Mutating a helical minibinder against RimM

The target is RimM, a bacterial ribosome maturation factor that helps assemble the small ribosomal subunit. The site is a surface of strands and loops, where nonpolar side chains lie among charged ones, and it includes the C-terminal end of the chain.

Target sequence: MKKPLDKSSSAQVIMMKRTPDFVVPAQKIVVGKMGSTYGVRGWLRLFSSTEIASNIFDYQPWFIQRAGQWQSIELERWKHHNHDLIIKIKSVDDQGSASQLTNCEIVVDSTQLPVLSTNDYYWKDLIGCQVITTNGYQLGKIIDMMETGSNDVMVVKADLKDAFGIKERLIPYLDKQVVKRVNVDDKRVEVDWEPNF

Starting minibinder, 86 residues: DQYEVVFAMQIGMVRERLAEVMRSGIDADTKRDMQRTLEKIERLFGQYVAAPKGDTKRRAKLIRRTQLAILEFRIAYFFFKPYMAQ

A model of the two together, with the target as the first chain:
């Protein structure tokens, strides 16, 4: 399956002041649930209801209901952690704040699902692209894509004169977290990824 | 062996990054999990070094598994790096 991942400036979820406005969930679908806190700096475990657990992160924006009021929340970062998913919600920075979200169901507006999940670049369009870091380092050229159990991975062939002696890099295709910009017409992918590793 | 040289260098970098994580205020369970990932990397590298050079299929499989284990560490480090500054 090809997984396209560049179309979106709509992936912002904001920890907003709540309003008693029900515009949000005209046709709501529960896609997951906040779990227990993880650590003391605002991380949470996440239970995904999607068939592939990480697909939940493609469905934006997220909404939760607290005290009968809907509010949007902004996902900042996520990762696999053993058999769990852990997430960081923007502006939720300590265990006390995070614990207030425990057991909240995560809801999306089903009328927006095709838009939220349609960041489609075919793998064939990515092969041949140059990969550069956000500060301009040339990591190499994409020669293949791999599916792992967790993430899609770009296989990047480094330049023969790579400053670190690396021949091949595996770079996770984590939209917005690692992959910052994709321009297929210019054959360029910009990533936030360390080159010396 | 070119992969041996590169993996040895990368493991050195993983050890350096793990030391940074261990000095940070990151949660103890996270530190332990990242330490376990280094242990997996070292085990796979040891298997690669010990594998007979003529067994090209096994050596190729161990190369990819080692690369993926290093990537696992790198993803965890990437995730927690913004939160390690006190």

All structures and binding effects described here are inferred by computation, not observed in experiments.

In the starting model, the binder's third helix supplies most of the interface, with Leu71, Arg74 and Phe78 gathered around target Trp193. The first helix lies against the target's last residue, Phe197, and the second reaches target Tyr38 and His81. Each trial makes one mutation in the binder, working from the best design so far.

Trial 1 makes p.Phe79Tyr in the third helix. The binder with this mutation is predicted to be a comparable hit to the starting design. Phe79 rests against target Trp43, Arg77, Trp78 and Lys79, whereas the tyrosine, with its added hydroxyl, lies against target Leu174 and Gln177. Some contacts elsewhere lapse, including that of binder Phe78 with target Trp193. The ring's new partners may make up for these losses. The mutation is not kept.

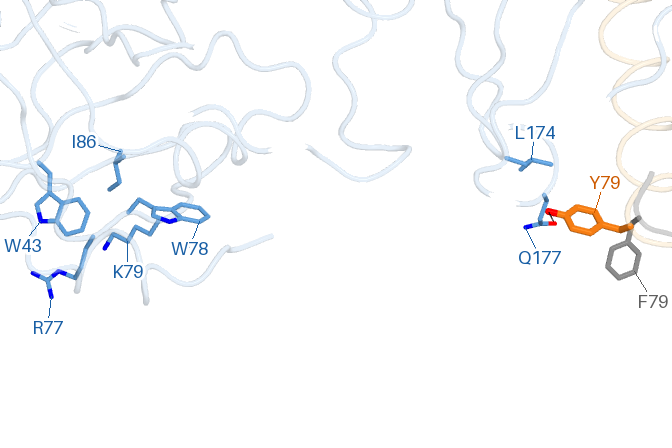
The p.Phe79Tyr mutation, with the old side chain in gray, the new one in orange, and target residues including Trp43, Lys79, Leu174 and Gln177 in blue. Here and below, any dashes link polar atoms that lie close in one sampled model; the discussion ignores those that don't recur across predictions.

Trial 2 makes p.Tyr83Glu, near the end of the same helix. Relative to the starting design, it seems in the model to favor complex formation with the target. Tyr83 touches target Trp43 and Lys88 and hydrogen bonds to target Glu76, while the glutamate has no stable partner at this stage. Binder Met9, Gly25 and Asp27 also lose contacts, so the contacts do not explain the gain. A negative charge may simply suit the neighborhood of target Arg77, Lys79 and Lys88. The mutation is carried forward.

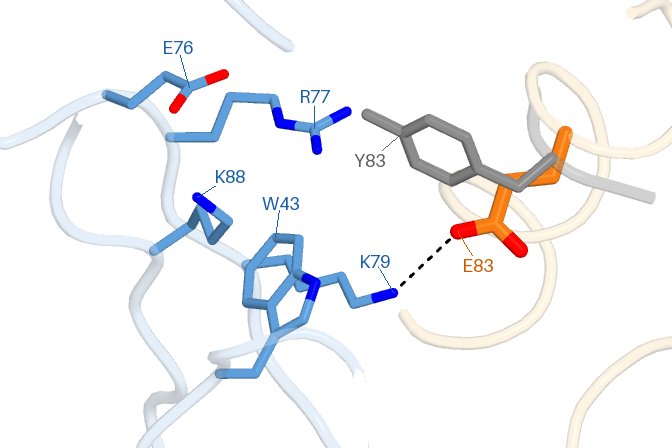
The p.Tyr83Glu mutation with target Trp43, Glu76, Arg77, Lys79 and Lys88.

In trial 3, the p.Pro82Gln mutant is expected to bind the target about as well as the best design so far. Pro82, in the third helix, has no lasting contact with the target. Glutamine only grazes target Gln177, and binder Phe78 slips off target Trp193. Replacing a proline can steady a helix by restoring a backbone hydrogen bond donor, but no benefit shows here, and the proline stays.

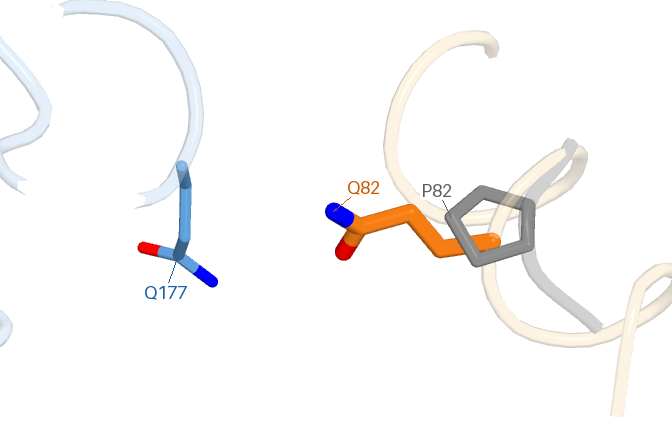
The p.Pro82Gln mutation with target Gln177, the old binder overlaid on the new pose.

Trial 4 moves to the second helix with p.Asp33Tyr. This binder is computed to be a comparable hit to the best design so far. The aspartate hydrogen bonds to target Asn82, and the tyrosine finds nothing to hold. That bond appears to be worth little, as is common where water can serve as an alternative partner. Asp33 is retained.

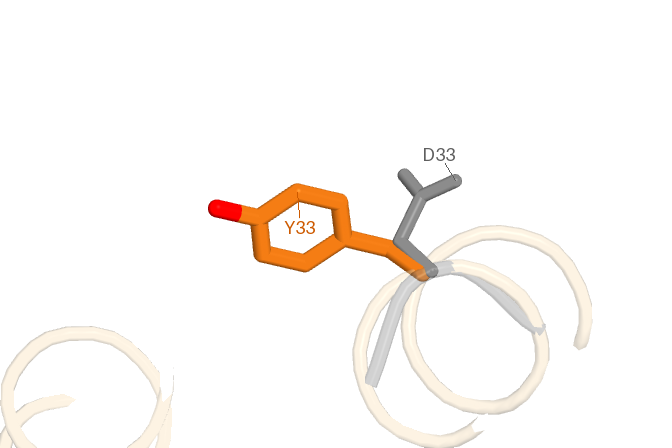
The p.Asp33Tyr mutation, with the old binder overlaid on the new pose and no target residue near enough to draw.

Trial 5 makes p.Phe78Tyr in the third helix. Relative to the best design so far, it seems to leave predicted complex formation essentially unaffected. Both rings sit against target Gln177, Val178, Asp192 and Trp193, and the tyrosine adds hydrogen bonds to Asp192 and the backbone of Gln177. Polar groups must give up water to make such bonds, which may cancel the gain. The mutation is set aside.

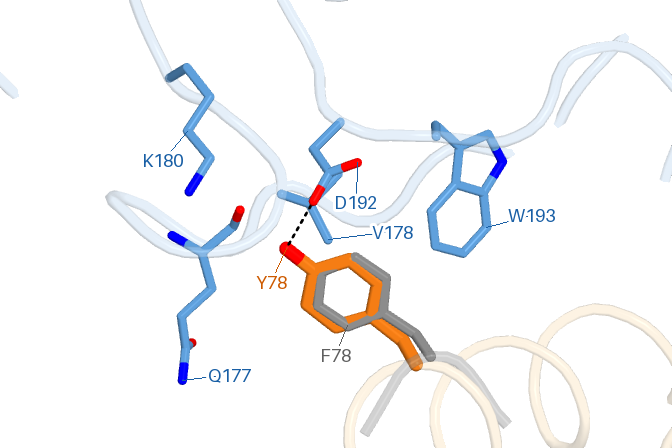
The p.Phe78Tyr mutation with target Gln177, Val178, Lys180, Asp192 and Trp193.

In trial 6, the p.Phe78Val mutant should, by prediction, bind the target much as the best design so far does. The smaller valine still meets target Gln177 and Val178 but no longer reaches Asp192 or Trp193, and binder Phe73 loses touch with target Phe197. A modest nonpolar side chain thus seems sufficient at position 78. With nothing gained, Phe78 stays.

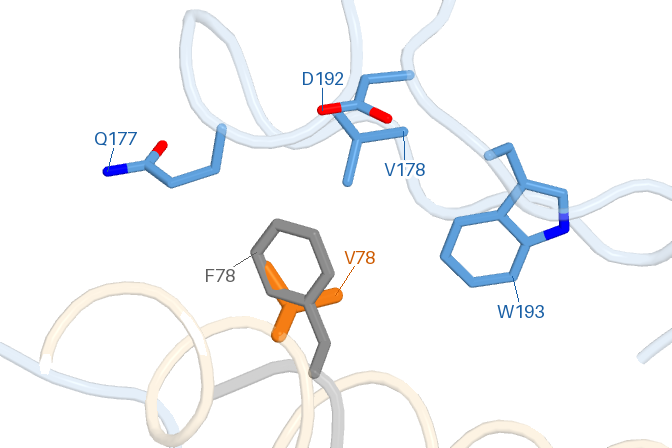
The p.Phe78Val mutation with target Gln177, Val178, Asp192 and Trp193.

Trial 7 makes p.Lys40Met in the second helix. The resulting binder is modelled as a hit on a par with the best design so far. Neither the charged lysine nor the nonpolar methionine engages the target consistently, which probably explains why the exchange matters so little. Lys40 remains.

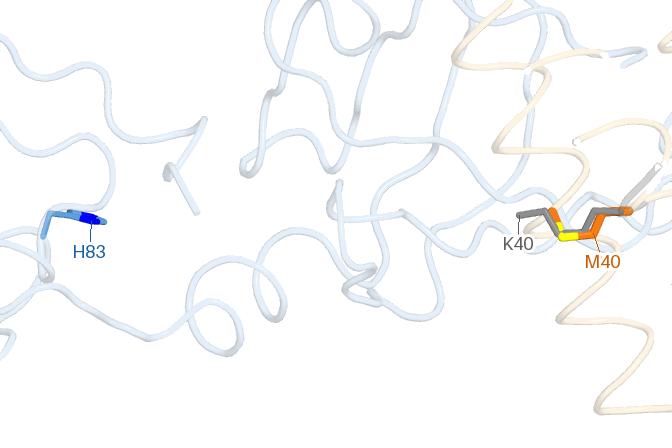
The p.Lys40Met mutation with target His83.

Trial 8 makes p.Arg74Phe in the third helix. Relative to the best design so far, it is predicted to strongly disfavor complex formation. Arg74 lies against target Trp193 and Phe197 while hydrogen bonding to the backbone of target Glu194 and Phe197. Phenylalanine has no side-chain donor and keeps only the contact with Phe197. The binder shifts, gaining contacts along its first helix, but its Val14 and Phe73 leave target Phe197 and its Phe78 leaves target Gln177. The arginine's combination of length and hydrogen bonding probably holds the target's tail where other residues can reach it. Arg74 is kept.

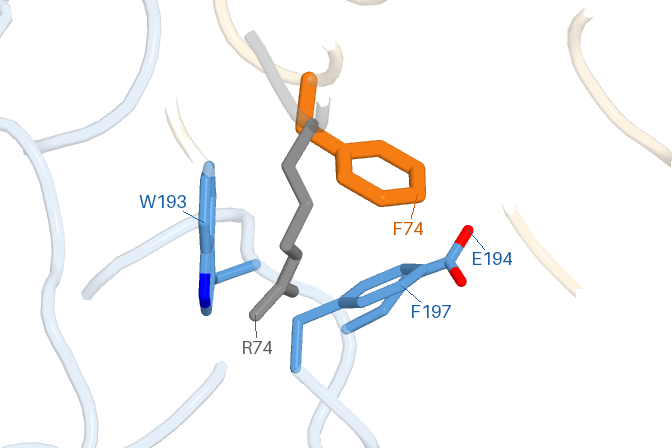
The p.Arg74Phe mutation with target Trp193, Glu194 and Phe197.

In trial 9, the p.Met9Arg mutant is expected to bind the target more avidly than the best design so far. Met9, in the first helix, only brushes Phe164 in a target loop, whereas arginine hydrogen bonds to that residue's backbone. Loops often leave backbone carbonyls available, and a long donor side chain is well suited to reaching them, so this bond is a plausible source of the gain. The mutation is carried forward alongside p.Tyr83Glu.

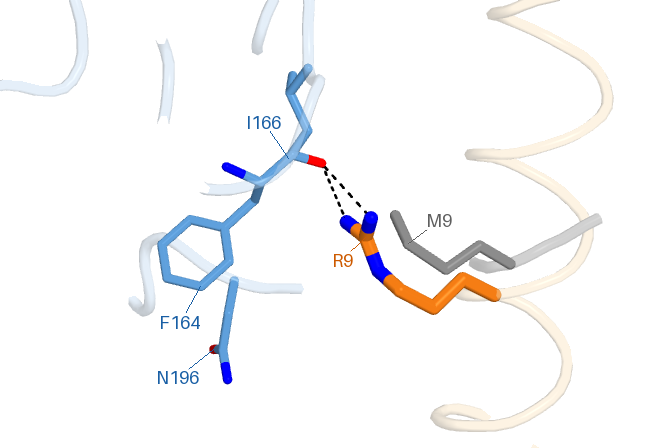
The p.Met9Arg mutation with target Phe164, Ile166 and Asn196.

Trial 10 makes p.Phe73Arg in the third helix. The binder with this mutation is predicted to be a far weaker hit than the best design so far. Phe73 meets the ring of target Phe197, but the arginine settles on no target residue. The binder changes position, and although its Ile70 now touches target Phe197, its Gln10 loses a hydrogen bond to that residue and its Val14 moves off it. The salt bridge from binder Arg17 to target Glu194 also breaks. A charge here seems to upset the nonpolar cluster around the target's last residue. The mutation is dropped.

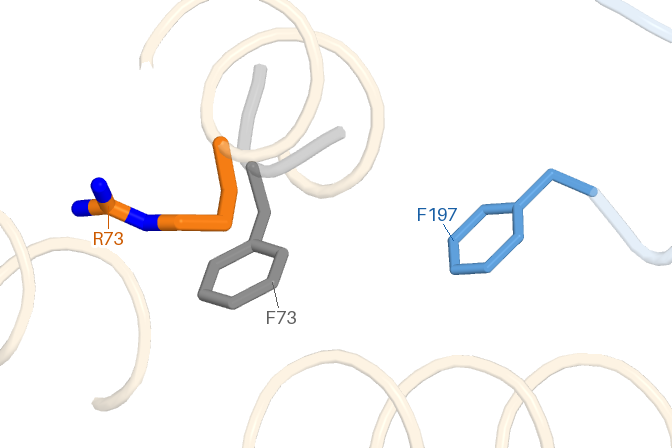
The p.Phe73Arg mutation with target Phe197.

Trial 11 makes p.Phe73Met. Relative to the best design so far, it seems in the model to disfavor complex formation. Methionine also fails to maintain the contact with target Phe197, but the rest of the interface holds. Together with the previous trial, this suggests that staying nonpolar limits the damage, while a broad, rigid ring fits better than a flexible chain. Phe73 remains.

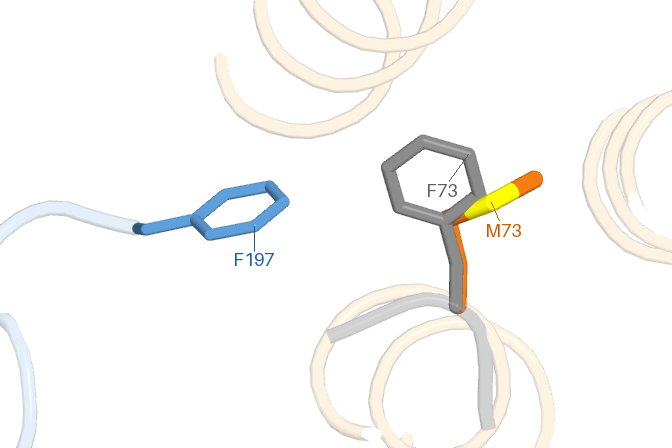
The p.Phe73Met mutation with target Phe197.

In trial 12, the p.Phe78His mutant should, as computed, bind the target less avidly than the best design so far. Histidine keeps the phenylalanine's contacts with target Val178, Asp192 and Trp193 and hydrogen bonds to the backbone of Gln177. Next door, binder Phe79 trades target Leu174 for Trp43 and Arg77. Since tyrosine and valine are tolerated in the earlier trials, size alone is an unlikely cause. The more polar imidazole ring may cost more to bury than its hydrogen bond returns. Phe78 is retained.

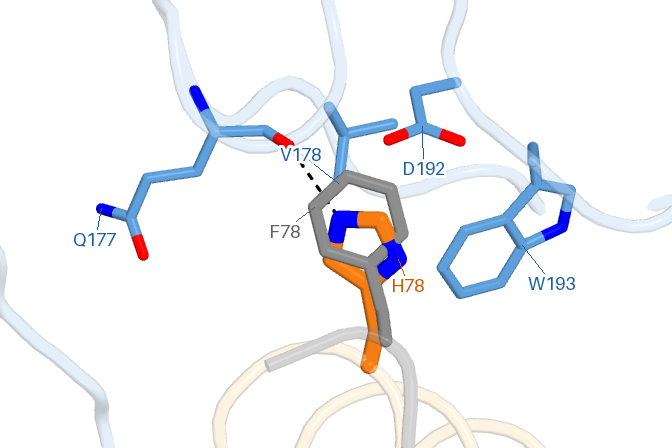
The p.Phe78His mutation with target Gln177, Val178, Asp192 and Trp193.

Trial 13 makes p.Phe79Ser. This binder is modelled as a weaker hit than the best design so far. By now, binder Phe79 rests on target Lys79, Leu174 and Gln177. Serine keeps Lys79 and hydrogen bonds to the backbone of target His80, but lets go of Leu174 and Gln177. Binder Phe78 also loses target Trp193, while binder Arg9 gains a bond to the backbone of target Asn196. Given that tyrosine is tolerated here, the likely problem is the loss of a large ring surface. The mutation is not kept.

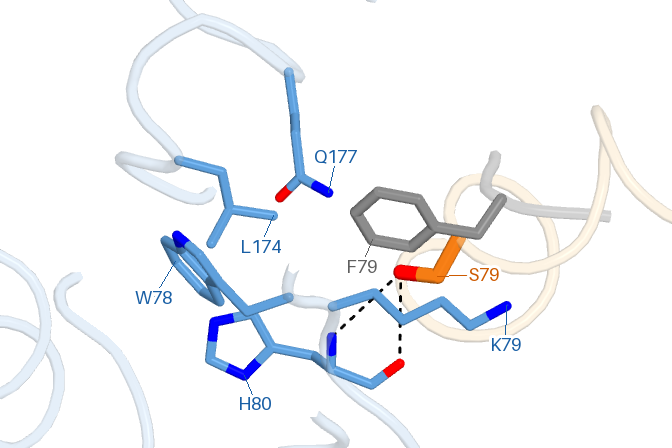
The p.Phe79Ser mutation with target Trp78, Lys79, His80, Leu174 and Gln177.

Trial 14 makes p.Arg17Ile in the first helix. Relative to the best design so far, it is predicted to disfavor complex formation. Arg17 forms a salt bridge with target Glu194 and leans on target Phe197, and isoleucine preserves only the latter contact. Binder Gln10 loses its hydrogen bond to Phe197, and binder Phe73 parts from that residue. New contacts, including a salt bridge from binder Lys81 to the same Glu194, apparently do not compensate. Arg17 stays.

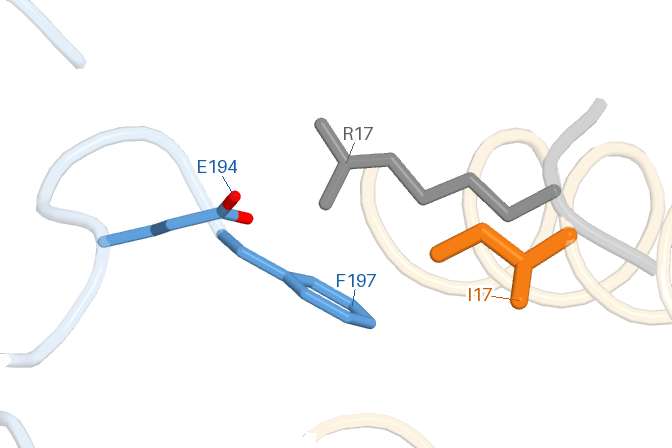
The p.Arg17Ile mutation with target Glu194 and Phe197.

In trial 15, the p.Leu71Asp mutant is expected to bind the target far less avidly than the best design so far. Leu71, in the third helix, nestles among target Val153, Leu170, Pro172 and Trp193. With aspartate, the binder cannot be placed reliably on the target, so its new contacts are unknown. Burying a carboxylate against this nonpolar patch would presumably be very costly. Leu71 is kept.

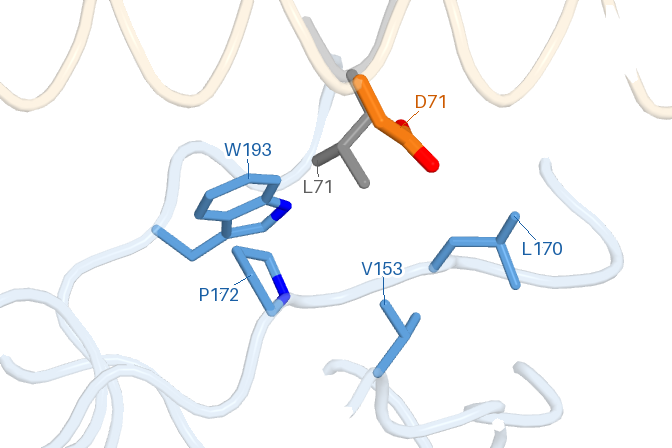
The p.Leu71Asp mutation with target Val153, Leu170, Pro172 and Trp193.

Trial 16 makes p.Arg17Trp. The binder with this mutation is computed to be a much weaker hit than the best design so far. Like isoleucine, tryptophan touches target Phe197 but cannot form the salt bridge with Glu194. Binder Gln10 moves its hydrogen bond from target Phe197 to Asn196, and farther away binder Tyr3 and Arg64 lose their packing against target Lys167 and Met146, respectively. Both replacements point to a need for the charge, and the bulky indole may disturb the fit further. The mutation is dropped.

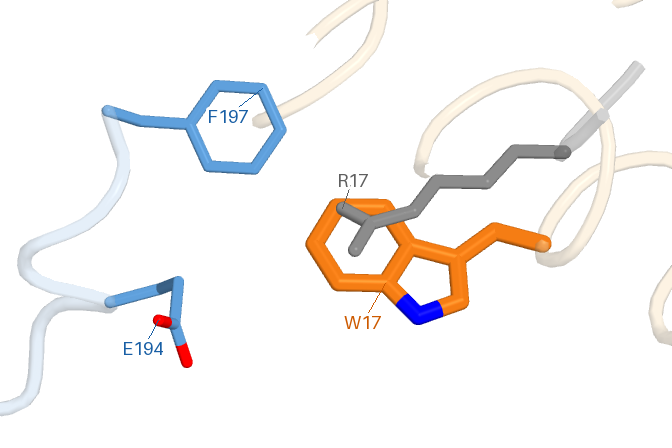
The p.Arg17Trp mutation with target Glu194 and Phe197.

The best design overall carries p.Met9Arg and p.Tyr83Glu. It is predicted to bind far better than the starting design, and its interface is modelled with confidence. In this final model, binder Arg9 keeps its bond to the backbone of target Phe164, and binder Glu83 forms a salt bridge with target Lys79, consistent with the idea that an acidic residue suits that area.

Final sequence: DQYEVVFARQIGMVRERLAEVMRSGIDADTKRDMQRTLEKIERLFGQYVAAPKGDTKRRAKLIRRTQLAILEFRIAYFFFKPEMAQ

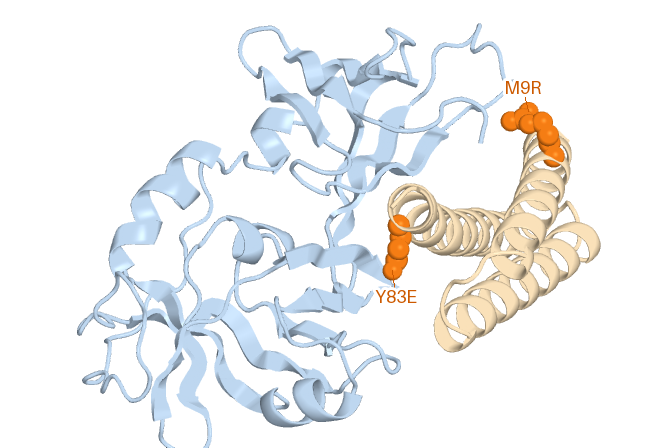
The whole final complex, with the target in pale blue, the binder in pale orange, and the side chains introduced by p.Met9Arg and p.Tyr83Glu as orange spheres.

Against RimM, the predictions favor a binder that covers the nonpolar patch around target Leu170 and Trp193 and grips the C-terminal tail. On the binder, that means a nonpolar residue such as leucine at 71, an aromatic ring at 73 for target Phe197, arginine at 74 for the tail's backbone, and arginine at 17 for target Glu194. Position 78 accepts phenylalanine, tyrosine or valine, and 79 does best with an aromatic ring. The predictions also favor a long hydrogen bond donor at 9 and an acidic side chain at 83, while the changes tried at 33, 40 and 82 make little difference. They argue against a charge at 71 or 73, a hydrophobic replacement for Arg17 or Arg74, and giving up nonpolar surface at 78 or 79 for the sake of a hydrogen bond.